The target is a chitin-binding type-2 domain-containing protein from scallops (Pectinidae). Its site combines hydrophobic side chains near the start of the chain with a more polar surface formed by later segments.

Target sequence: MVVLVLLFSAIFATGTPYECATNSSQNVEIGCRAYFRCLNGVGTLIDCTTINPQFVYNSAIGHCDDELNVAPPCGQQKDCTNKGDRSYADKDNSCLSYYTCNRDTFFGHNKCSPGLVFDEHLQTCNWPVNVDPPCGTHGTT

Starting minibinder, 75 residues: MSEIYKLFYKHLGPEEIMLLEFAERVAQSGDKEEKKLAISVLKNLIKKLKKKNNEEAEKMVKYLEEIKEKLKKMN

The two are predicted to dock like this:
């Protein structure tokens, strides 16, 4: 049952193949809810929620897993009801990550590059000195 | 700024938004190992948006092309 379900879910991977490094065998996390698998220069996007709505990418084991087995932020779903089509800072993670709402649905978390925090005004990660409180220090000299 | 992201949220689904955010992160961090994949992601998004053939799509394509150029210059 479990093995058959996993194989069936892999068959449902969709989208146009992407190009990636030919010698890469490294998975690439795309938000918490998806990852790329790169094989022989071809990247396949795997959306964990097509397997189970509570599944996220577990980088420690290299595949989708129940969110309960993954540390925050990825192991923490957000309620996007009436939050609008935009991203919000993960204030519980010191704004070092953010989550995306679209059509009242939670679509996962993303991490900022090291040293950056999510700027809700610009809708992108930015240097803390340029981001308004509470996530940044702009104007708080 | 918020105007371009309003267009992205209007026209892109959640998976495409995550892919856009991945490509921006790669361009921002300078991670050369993910460069080729990020460029490929942007090419696909641009191709989808060009099919819409309208002014809003042109603005979004221009934004994505700038990110793609930044990625290409990272070498």
């Amino acid at each position: 049952m479990v093995v058959l379900v996993l194989l069936f879910s892999a068959i449902f991977a969709t989208g146009t193949p992407y190009e990636c490094a030919t010698n890469s065998s490294q998975n690439v996390e795309i938000g918490c809810r998806a990852y790329f698998r790169c094989l022989n220069g071809v990247g396949t996007l795997i959306d964990c929620t097509t397997i189970n709505p509570q599944f996220v990418y577990n980088s420690a084991i290299g595949h989708c897993d129940d969110e309960l087995n993954v540390a925050p932020p990825c192991g923490q779903q957000k309620d996007c009801t009436n939050k609008g089509d935009r991203s919000y800072a993960d204030k519980d993670n010191s704004c070092l990550s953010y989550y995306t709402c679209n059509r009242d649905t939670f679509f996962g978390h993303n991490k900022c590059s090291p040293g950056l925090v999510f700027d809700e005004h610009l809708q992108t990660c930015n240097w803390p000195v340029n981001v308004d409180p509470p996530c940044g220090t702009h104007g708080t000299t | 700024m918020s105007e371009i992201y309003k267009l992205f949220y209007k026209h892109l689904g959640p998976e495409e938004i995550m892919l856009l955010e991945f490509a921006e992160r790669v361009a921002q961090s300078g991670d050369k190992e993910e460069k080729k994949l990020a460029i490929s992601v942007l090419k696909n998004l641009i191709k989808k948006l060009k099919k819409k053939n309208n002014e809003e799509a042109e603005k979004m394509v221009k934004y994505l092309e700038e990110i793609k150029e930044k990625l290409k210059k990272m070498n």

The binder lays its second and third helices against target residues including Tyr18, Val28, Ile30 and Phe36, while its N-terminus and first helix reach target Leu122 and Gln123. All structures and binding effects here come from computational prediction, not laboratory measurement. Each mutant carries one binder mutation and is compared with the reference, the best design so far.

What happens with p.Glu21His, which swaps an acid for a ring in helix 2?

Result: Predicted binding is improved, and this mutant becomes the reference. Glu21 hydrogen-bonds to target Ser87, Thr100 and Asn110 and rests against Tyr98. Histidine gives up those bonds but both packs against and hydrogen-bonds to target Tyr98, while binder Met18 gains contact with target Ile30 and Ala34. A polar ring may fit here without the cost of burying a charge.

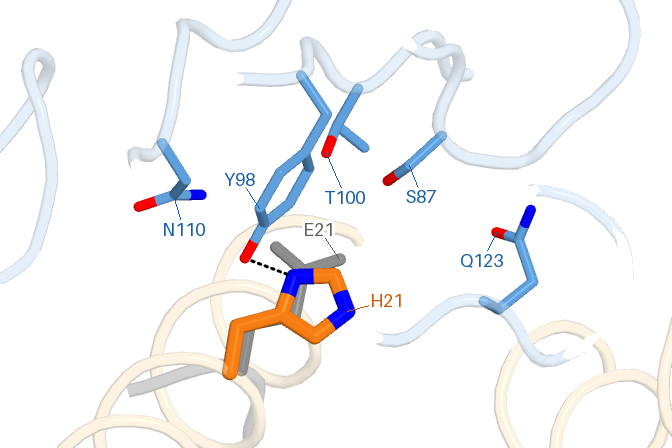
The p.Glu21His site, with the old side chain gray, the new one orange, and target Ser87, Tyr98, Thr100 and Asn110 blue. Only one of the repeated predictions is pictured each time, with dashes for its possible hydrogen bonds; the description keeps to bonds found in a majority of the models.

How does p.Leu19Ser, a small polar replacement in the same helix, fare?

Result: It reduces predicted binding. Leu19 lies against target Phe36 and Leu45, whereas serine only grazes target Ile30 and Phe36. A short hydroxyl side chain probably covers this greasy surface poorly.

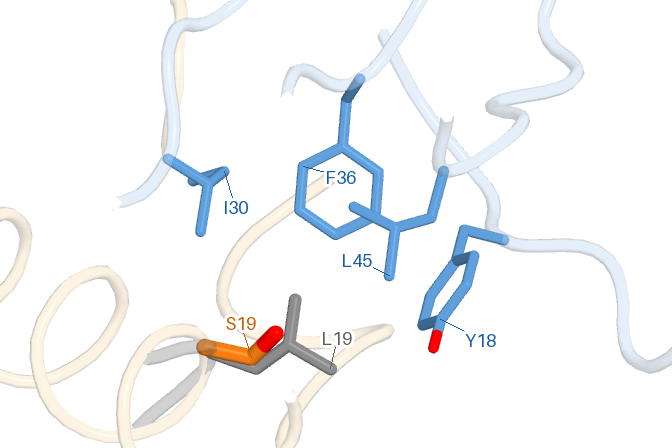
The p.Leu19Ser mutation beside target Ile30, Phe36 and Leu45.

What does p.Phe22Leu do by exchanging an aromatic hydrophobe for an aliphatic one in helix 2?

Result: Predicted binding is reduced. Phe22 spans target Val28 and Ile30; leucine keeps Ile30 and finds Phe36 but loses Val28. The broad ring seems better shaped for this patch.

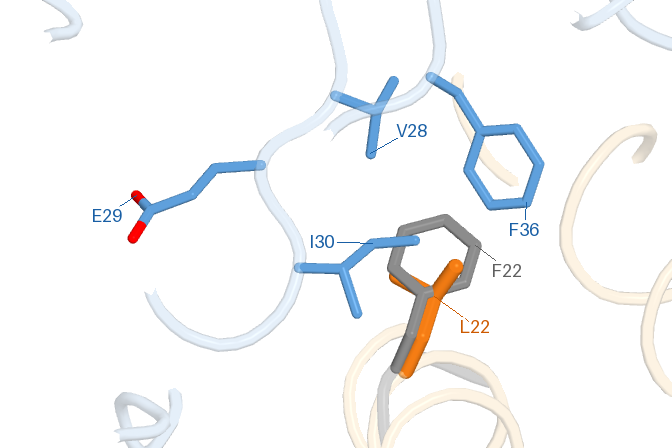
Target Val28, Ile30 and Phe36 around p.Phe22Leu.

What comes of adding bulk to helix 3 with p.Val41Trp?

Result: Predicted binding is essentially unchanged, so valine stays. Val41 touches target Tyr18 and Phe36, but tryptophan, for all its size, retains only Tyr18. Gains elsewhere, including a hydrogen bond from binder Ser29 to target Ser113, may offset the loss.

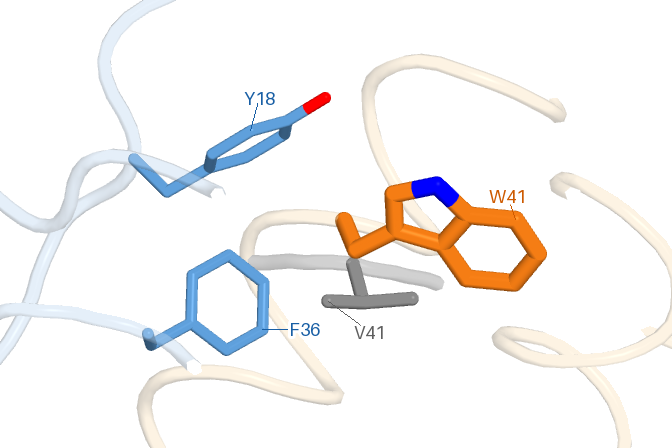
The p.Val41Trp mutation with target Tyr18 and Phe36.

How does the flexible side chain of p.Phe22Met compare with the ring?

Result: This mutant shows reduced predicted binding. Methionine holds target Ile30 but, like leucine, lets go of Val28. Flexibility apparently cannot replace a flat packing face.

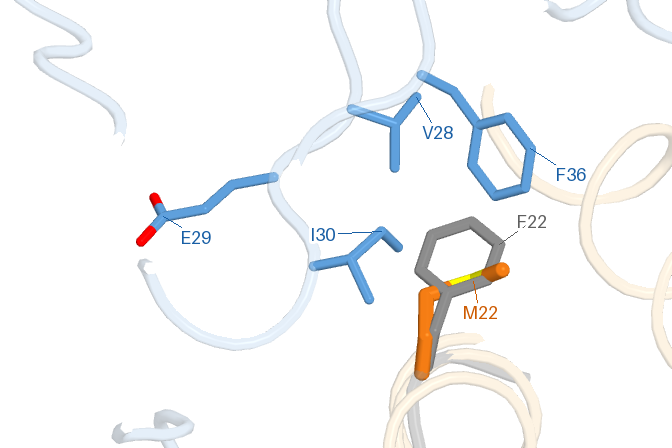
A view of p.Phe22Met near target Val28 and Ile30.

What follows from p.Ser2Ala in the N-terminal loop?

Result: Predicted binding is about the same, and the reference keeps serine. Both residues make a backbone-to-backbone hydrogen bond with target His121, and alanine adds contact with Leu122. That bond needs no hydroxyl, which may explain the tolerance.

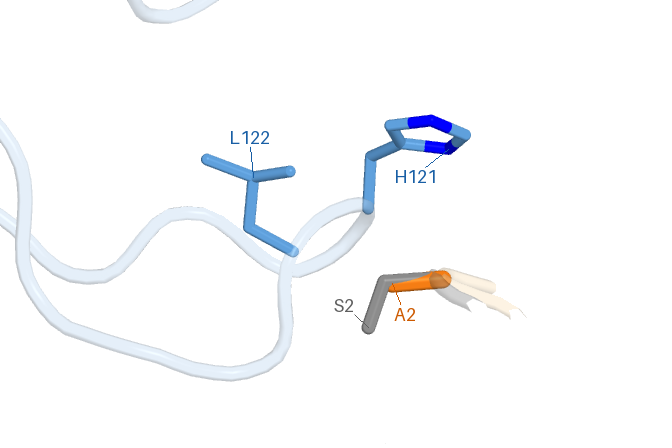
Target His121 and Leu122 beside p.Ser2Ala.

What is the effect of p.Phe22Val, which brings a short, branched side chain?

Result: Predicted binding is greatly reduced. Valine reaches target Ile30 but not Val28, and neighbouring binder residues lose contact with target Ala34 and Leu45. A new salt bridge between binder Glu15 and target Arg33 apparently cannot make up for the lost packing.

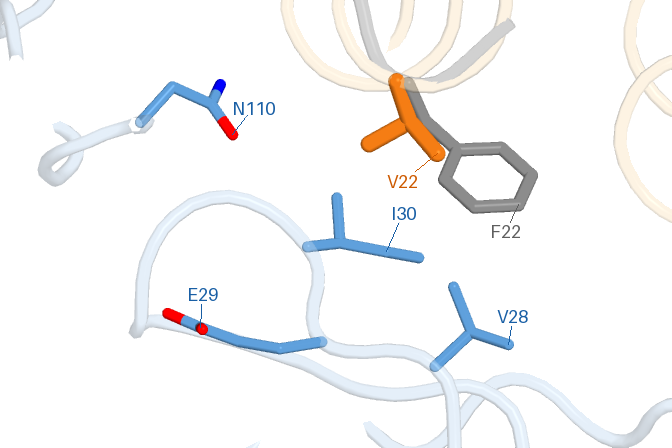
The p.Phe22Val mutation near target Val28, Glu29 and Ile30.

What about p.Gln28Trp, at the end of helix 2?

Result: The mutation leaves predicted binding roughly unchanged and is not kept. Gln28 touches target Leu116 and hydrogen-bonds to the backbone of Cys125. Tryptophan instead lies against target Ser113, Leu116 and Trp127, plausibly an even trade of a polar bond for packing.

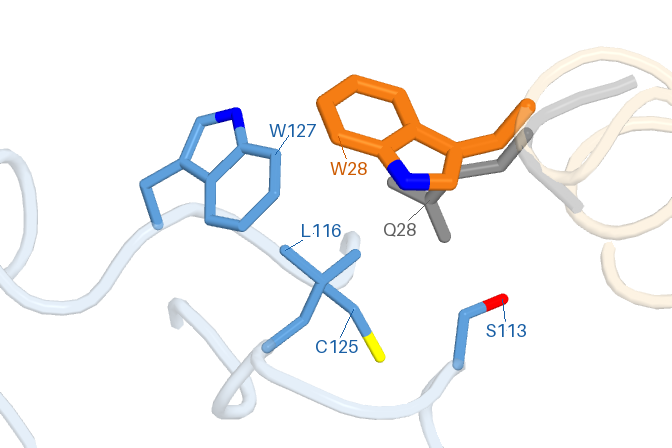
Target Ser113, Leu116, Cys125 and Trp127 around p.Gln28Trp.

How does the interface respond to p.Ser40Tyr in helix 3?

Result: Predicted binding is greatly improved, and Tyr40 joins His21 in the reference. Serine contacts target Tyr18 and Glu19, bonding to the latter's backbone. Tyrosine extends across target Phe12, Thr16, Pro17 and Tyr18 and hydrogen-bonds to the backbone of Thr16. Aromatic rings pack well against proline and other rings, so the gain probably comes from covering more surface while retaining a polar anchor.

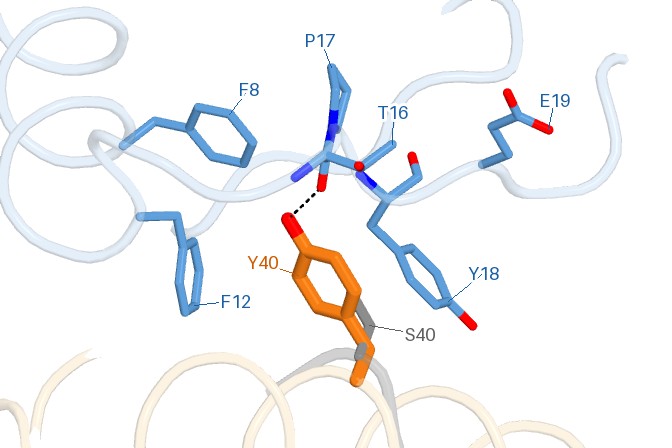
The p.Ser40Tyr mutation among target Phe12, Thr16, Pro17, Tyr18 and Glu19.

What does p.Phe22Ile do in this new reference?

Result: It sharply reduces predicted binding. Isoleucine keeps target Ile30 and loses Val28, and binder Arg25 loses its hydrogen bond to the backbone of target Glu29. Both isoleucine and valine branch close to the backbone, which is awkward in a helix and may explain why they cost more than leucine or methionine.

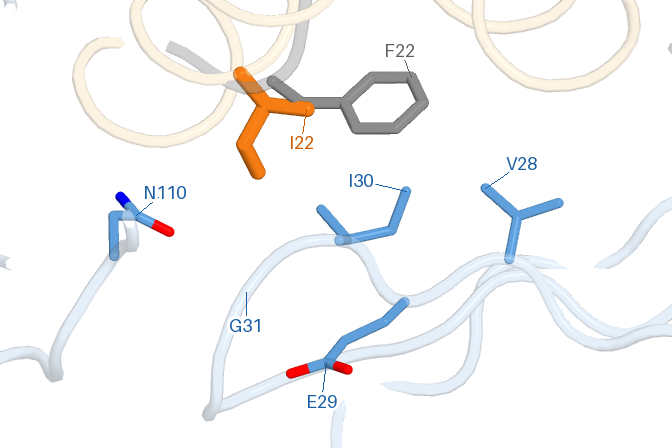
Target Val28, Glu29 and Ile30 near p.Phe22Ile.

What if p.Ser2Tyr places a ring in the N-terminal loop?

Result: Predicted binding is strongly reduced. The backbone hydrogen bond to target His121 disappears, and tyrosine hardly meets that residue. Since alanine preserves the bond, bulk probably keeps the two backbones from aligning.

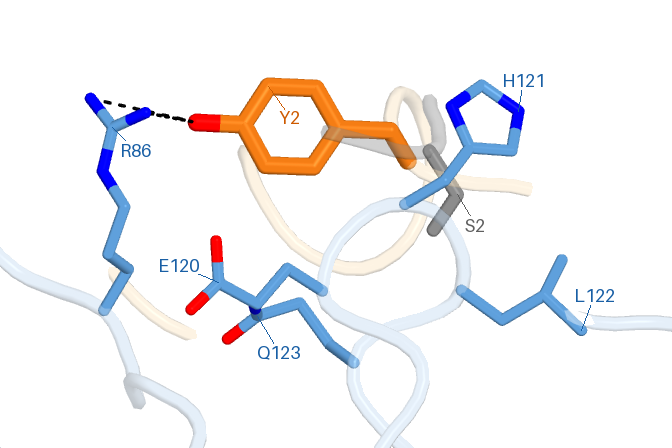
The p.Ser2Tyr mutation alongside target His121, Leu122 and Gln123.

How does p.Leu19Val, shorter but still hydrophobic, perform?

Result: Here predicted binding is reduced. In the current reference, Leu19 sits against target Phe12, while valine meets Ile11 instead. Together with the serine mutant, this suggests that leucine's reach or its preference for helices matters.

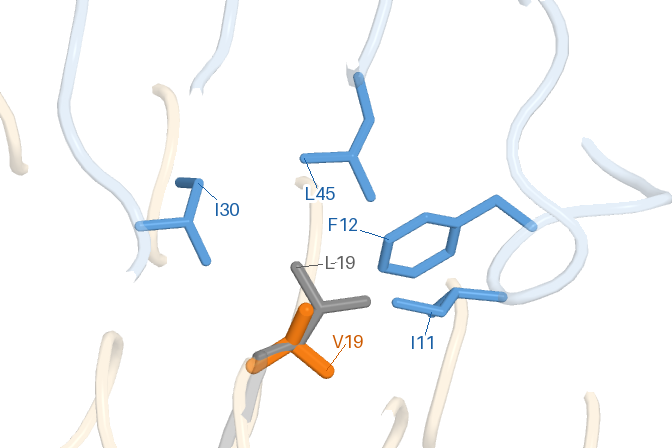
A view of p.Leu19Val with target Ile11 and Phe12.

What does p.Gln28Tyr bring to the end of helix 2?

Result: A large reduction in predicted binding follows. Gln28 now only skims the target, and tyrosine adds packing with target Ser113, Leu116 and Trp127. However, binder Tyr40 loses packing with target Thr16, and binder Glu15 with target Phe107. Tryptophan makes the same local contacts without penalty in an earlier reference, so those contacts do not explain the drop.

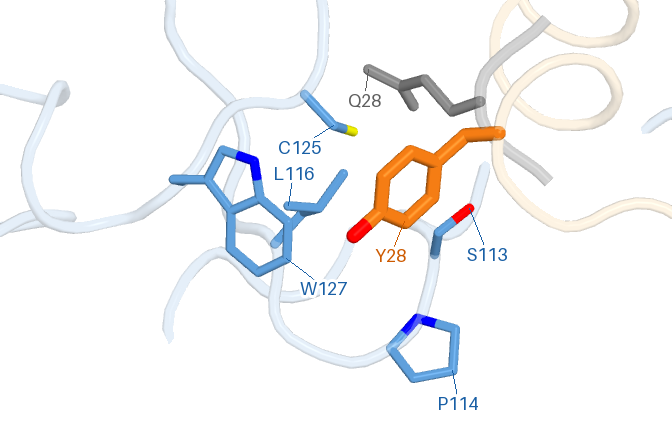
Target Ser113, Leu116 and Trp127 beside p.Gln28Tyr.

What happens when p.Met1His changes the binder's first residue?

Result: Predicted binding is greatly reduced. Met1 lies along target Arg86 and Gln123, whereas histidine merely brushes His121. Binder Tyr5, Pro14 and Glu15 also lose contacts, suggesting that the long, flexible methionine helps seat this part of the binder.

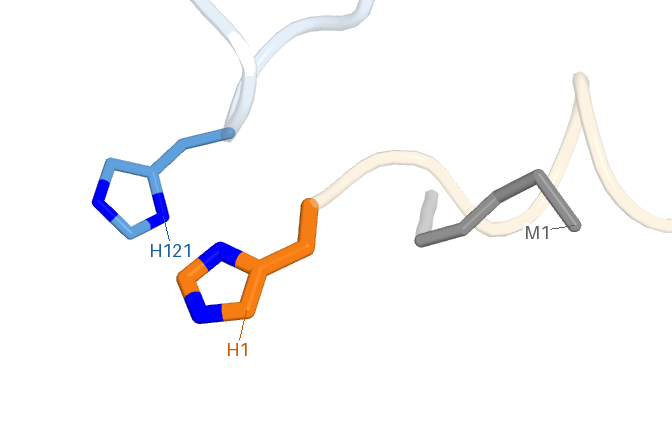
The p.Met1His mutation near target His121, with the old binder laid onto the new pose.

How does p.His21Phe, which exchanges a polar ring for a nonpolar one, turn out?

Result: The exchange greatly reduces predicted binding. Histidine's packing and hydrogen bond with target Tyr98 vanish, and phenylalanine meets target Thr100 and Phe107. The binder shifts, and its Met1 and Ser2 lose contacts. Histidine's ring nitrogens therefore seem important for holding the pose.

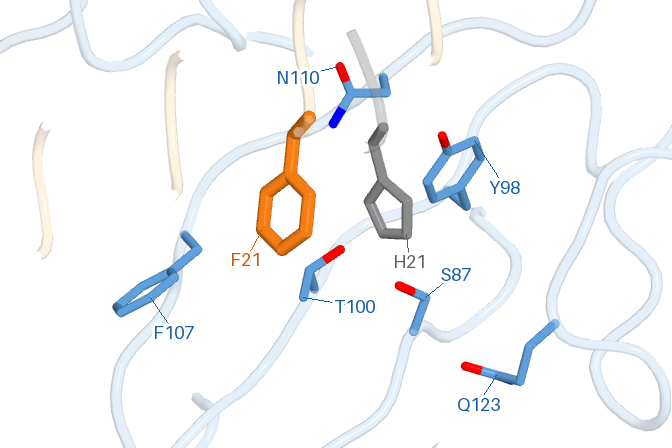
Target Tyr98, Thr100 and Phe107 around p.His21Phe.

What difference does p.Leu37Ile make by moving a methyl branch in helix 3?

Result: Predicted binding is improved, and Ile37 is carried into the reference. Both isomers contact target Tyr18, Val28 and Phe36, while elsewhere the backbone of binder Arg25 gains a hydrogen bond to target Ser113. A closer fit is possible, but the unchanged local partners leave the cause uncertain.

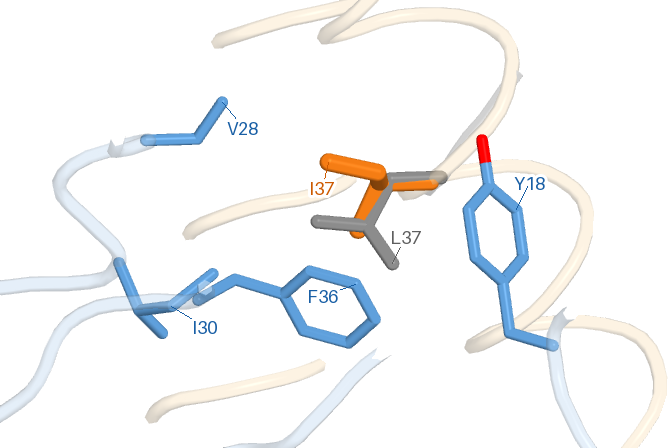
The p.Leu37Ile mutation amid target Tyr18, Val28 and Phe36.

What comes of p.Asn44Gln, which lengthens an amide side chain in helix 3?

Result: With glutamine, predicted binding is reduced. Asn44 rests on target Phe12, but glutamine moves to Ile11, and binder His21 loses a hydrogen bond to the backbone of target Gln123. The extra length may disturb how the binder sits.

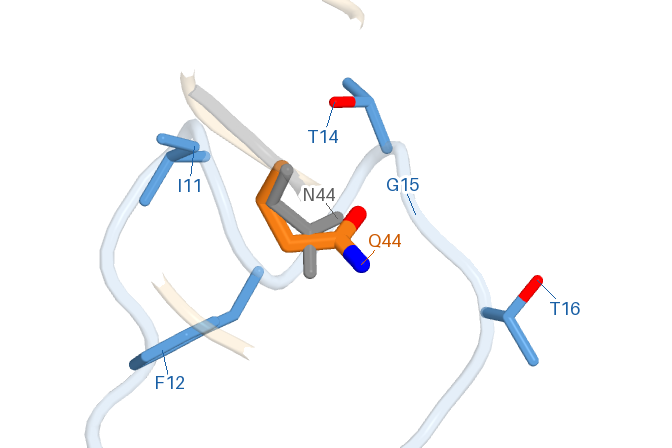
Target Ile11, Phe12 and Thr14 near p.Asn44Gln.

The best design combines p.Glu21His, p.Ser40Tyr and p.Leu37Ile. Its predicted binding is greatly improved over the start, and its interface is modelled with confidence.

Final sequence: MSEIYKLFYKHLGPEEIMLLHFAERVAQSGDKEEKKIAIYVLKNLIKKLKKKNNEEAEKMVKYLEEIKEKLKKMN

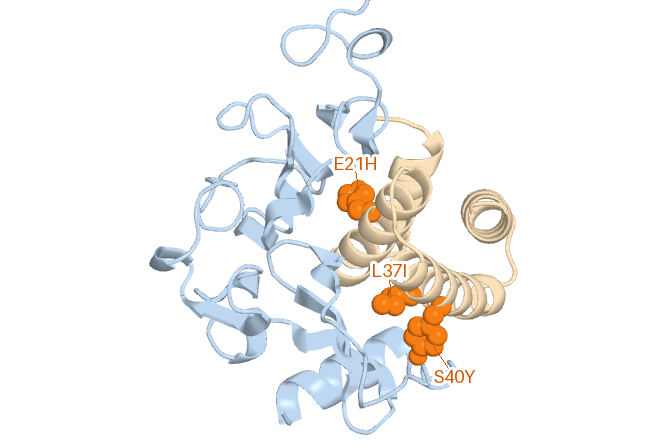
The final complex, with the target pale blue, the binder pale orange, and side chains that differ from the start as orange spheres.

What, then, does this target want? In helix 2, the predictions favor a hydrogen-bonding ring, His21, against target Tyr98, and a broad aromatic face, Phe22, across target Val28 and Ile30. In helix 3, they favor Tyr40, which both packs and hydrogen-bonds around target Thr16 and Pro17, and the branched hydrophobe Ile37 against target Tyr18, Val28 and Phe36. They also favor keeping binder Met1, Leu19 and Asn44, with a small residue at position 2 to allow backbone pairing with target His121.

The predictions disfavor aliphatic replacements at binder position 22, shorter side chains at 19, phenylalanine at 21, and tyrosine at 2 or 28. Tryptophan at 28 or 41 brings no predicted gain, so size alone is a poor guide: each side chain has to suit its own patch and the seating of the whole binder.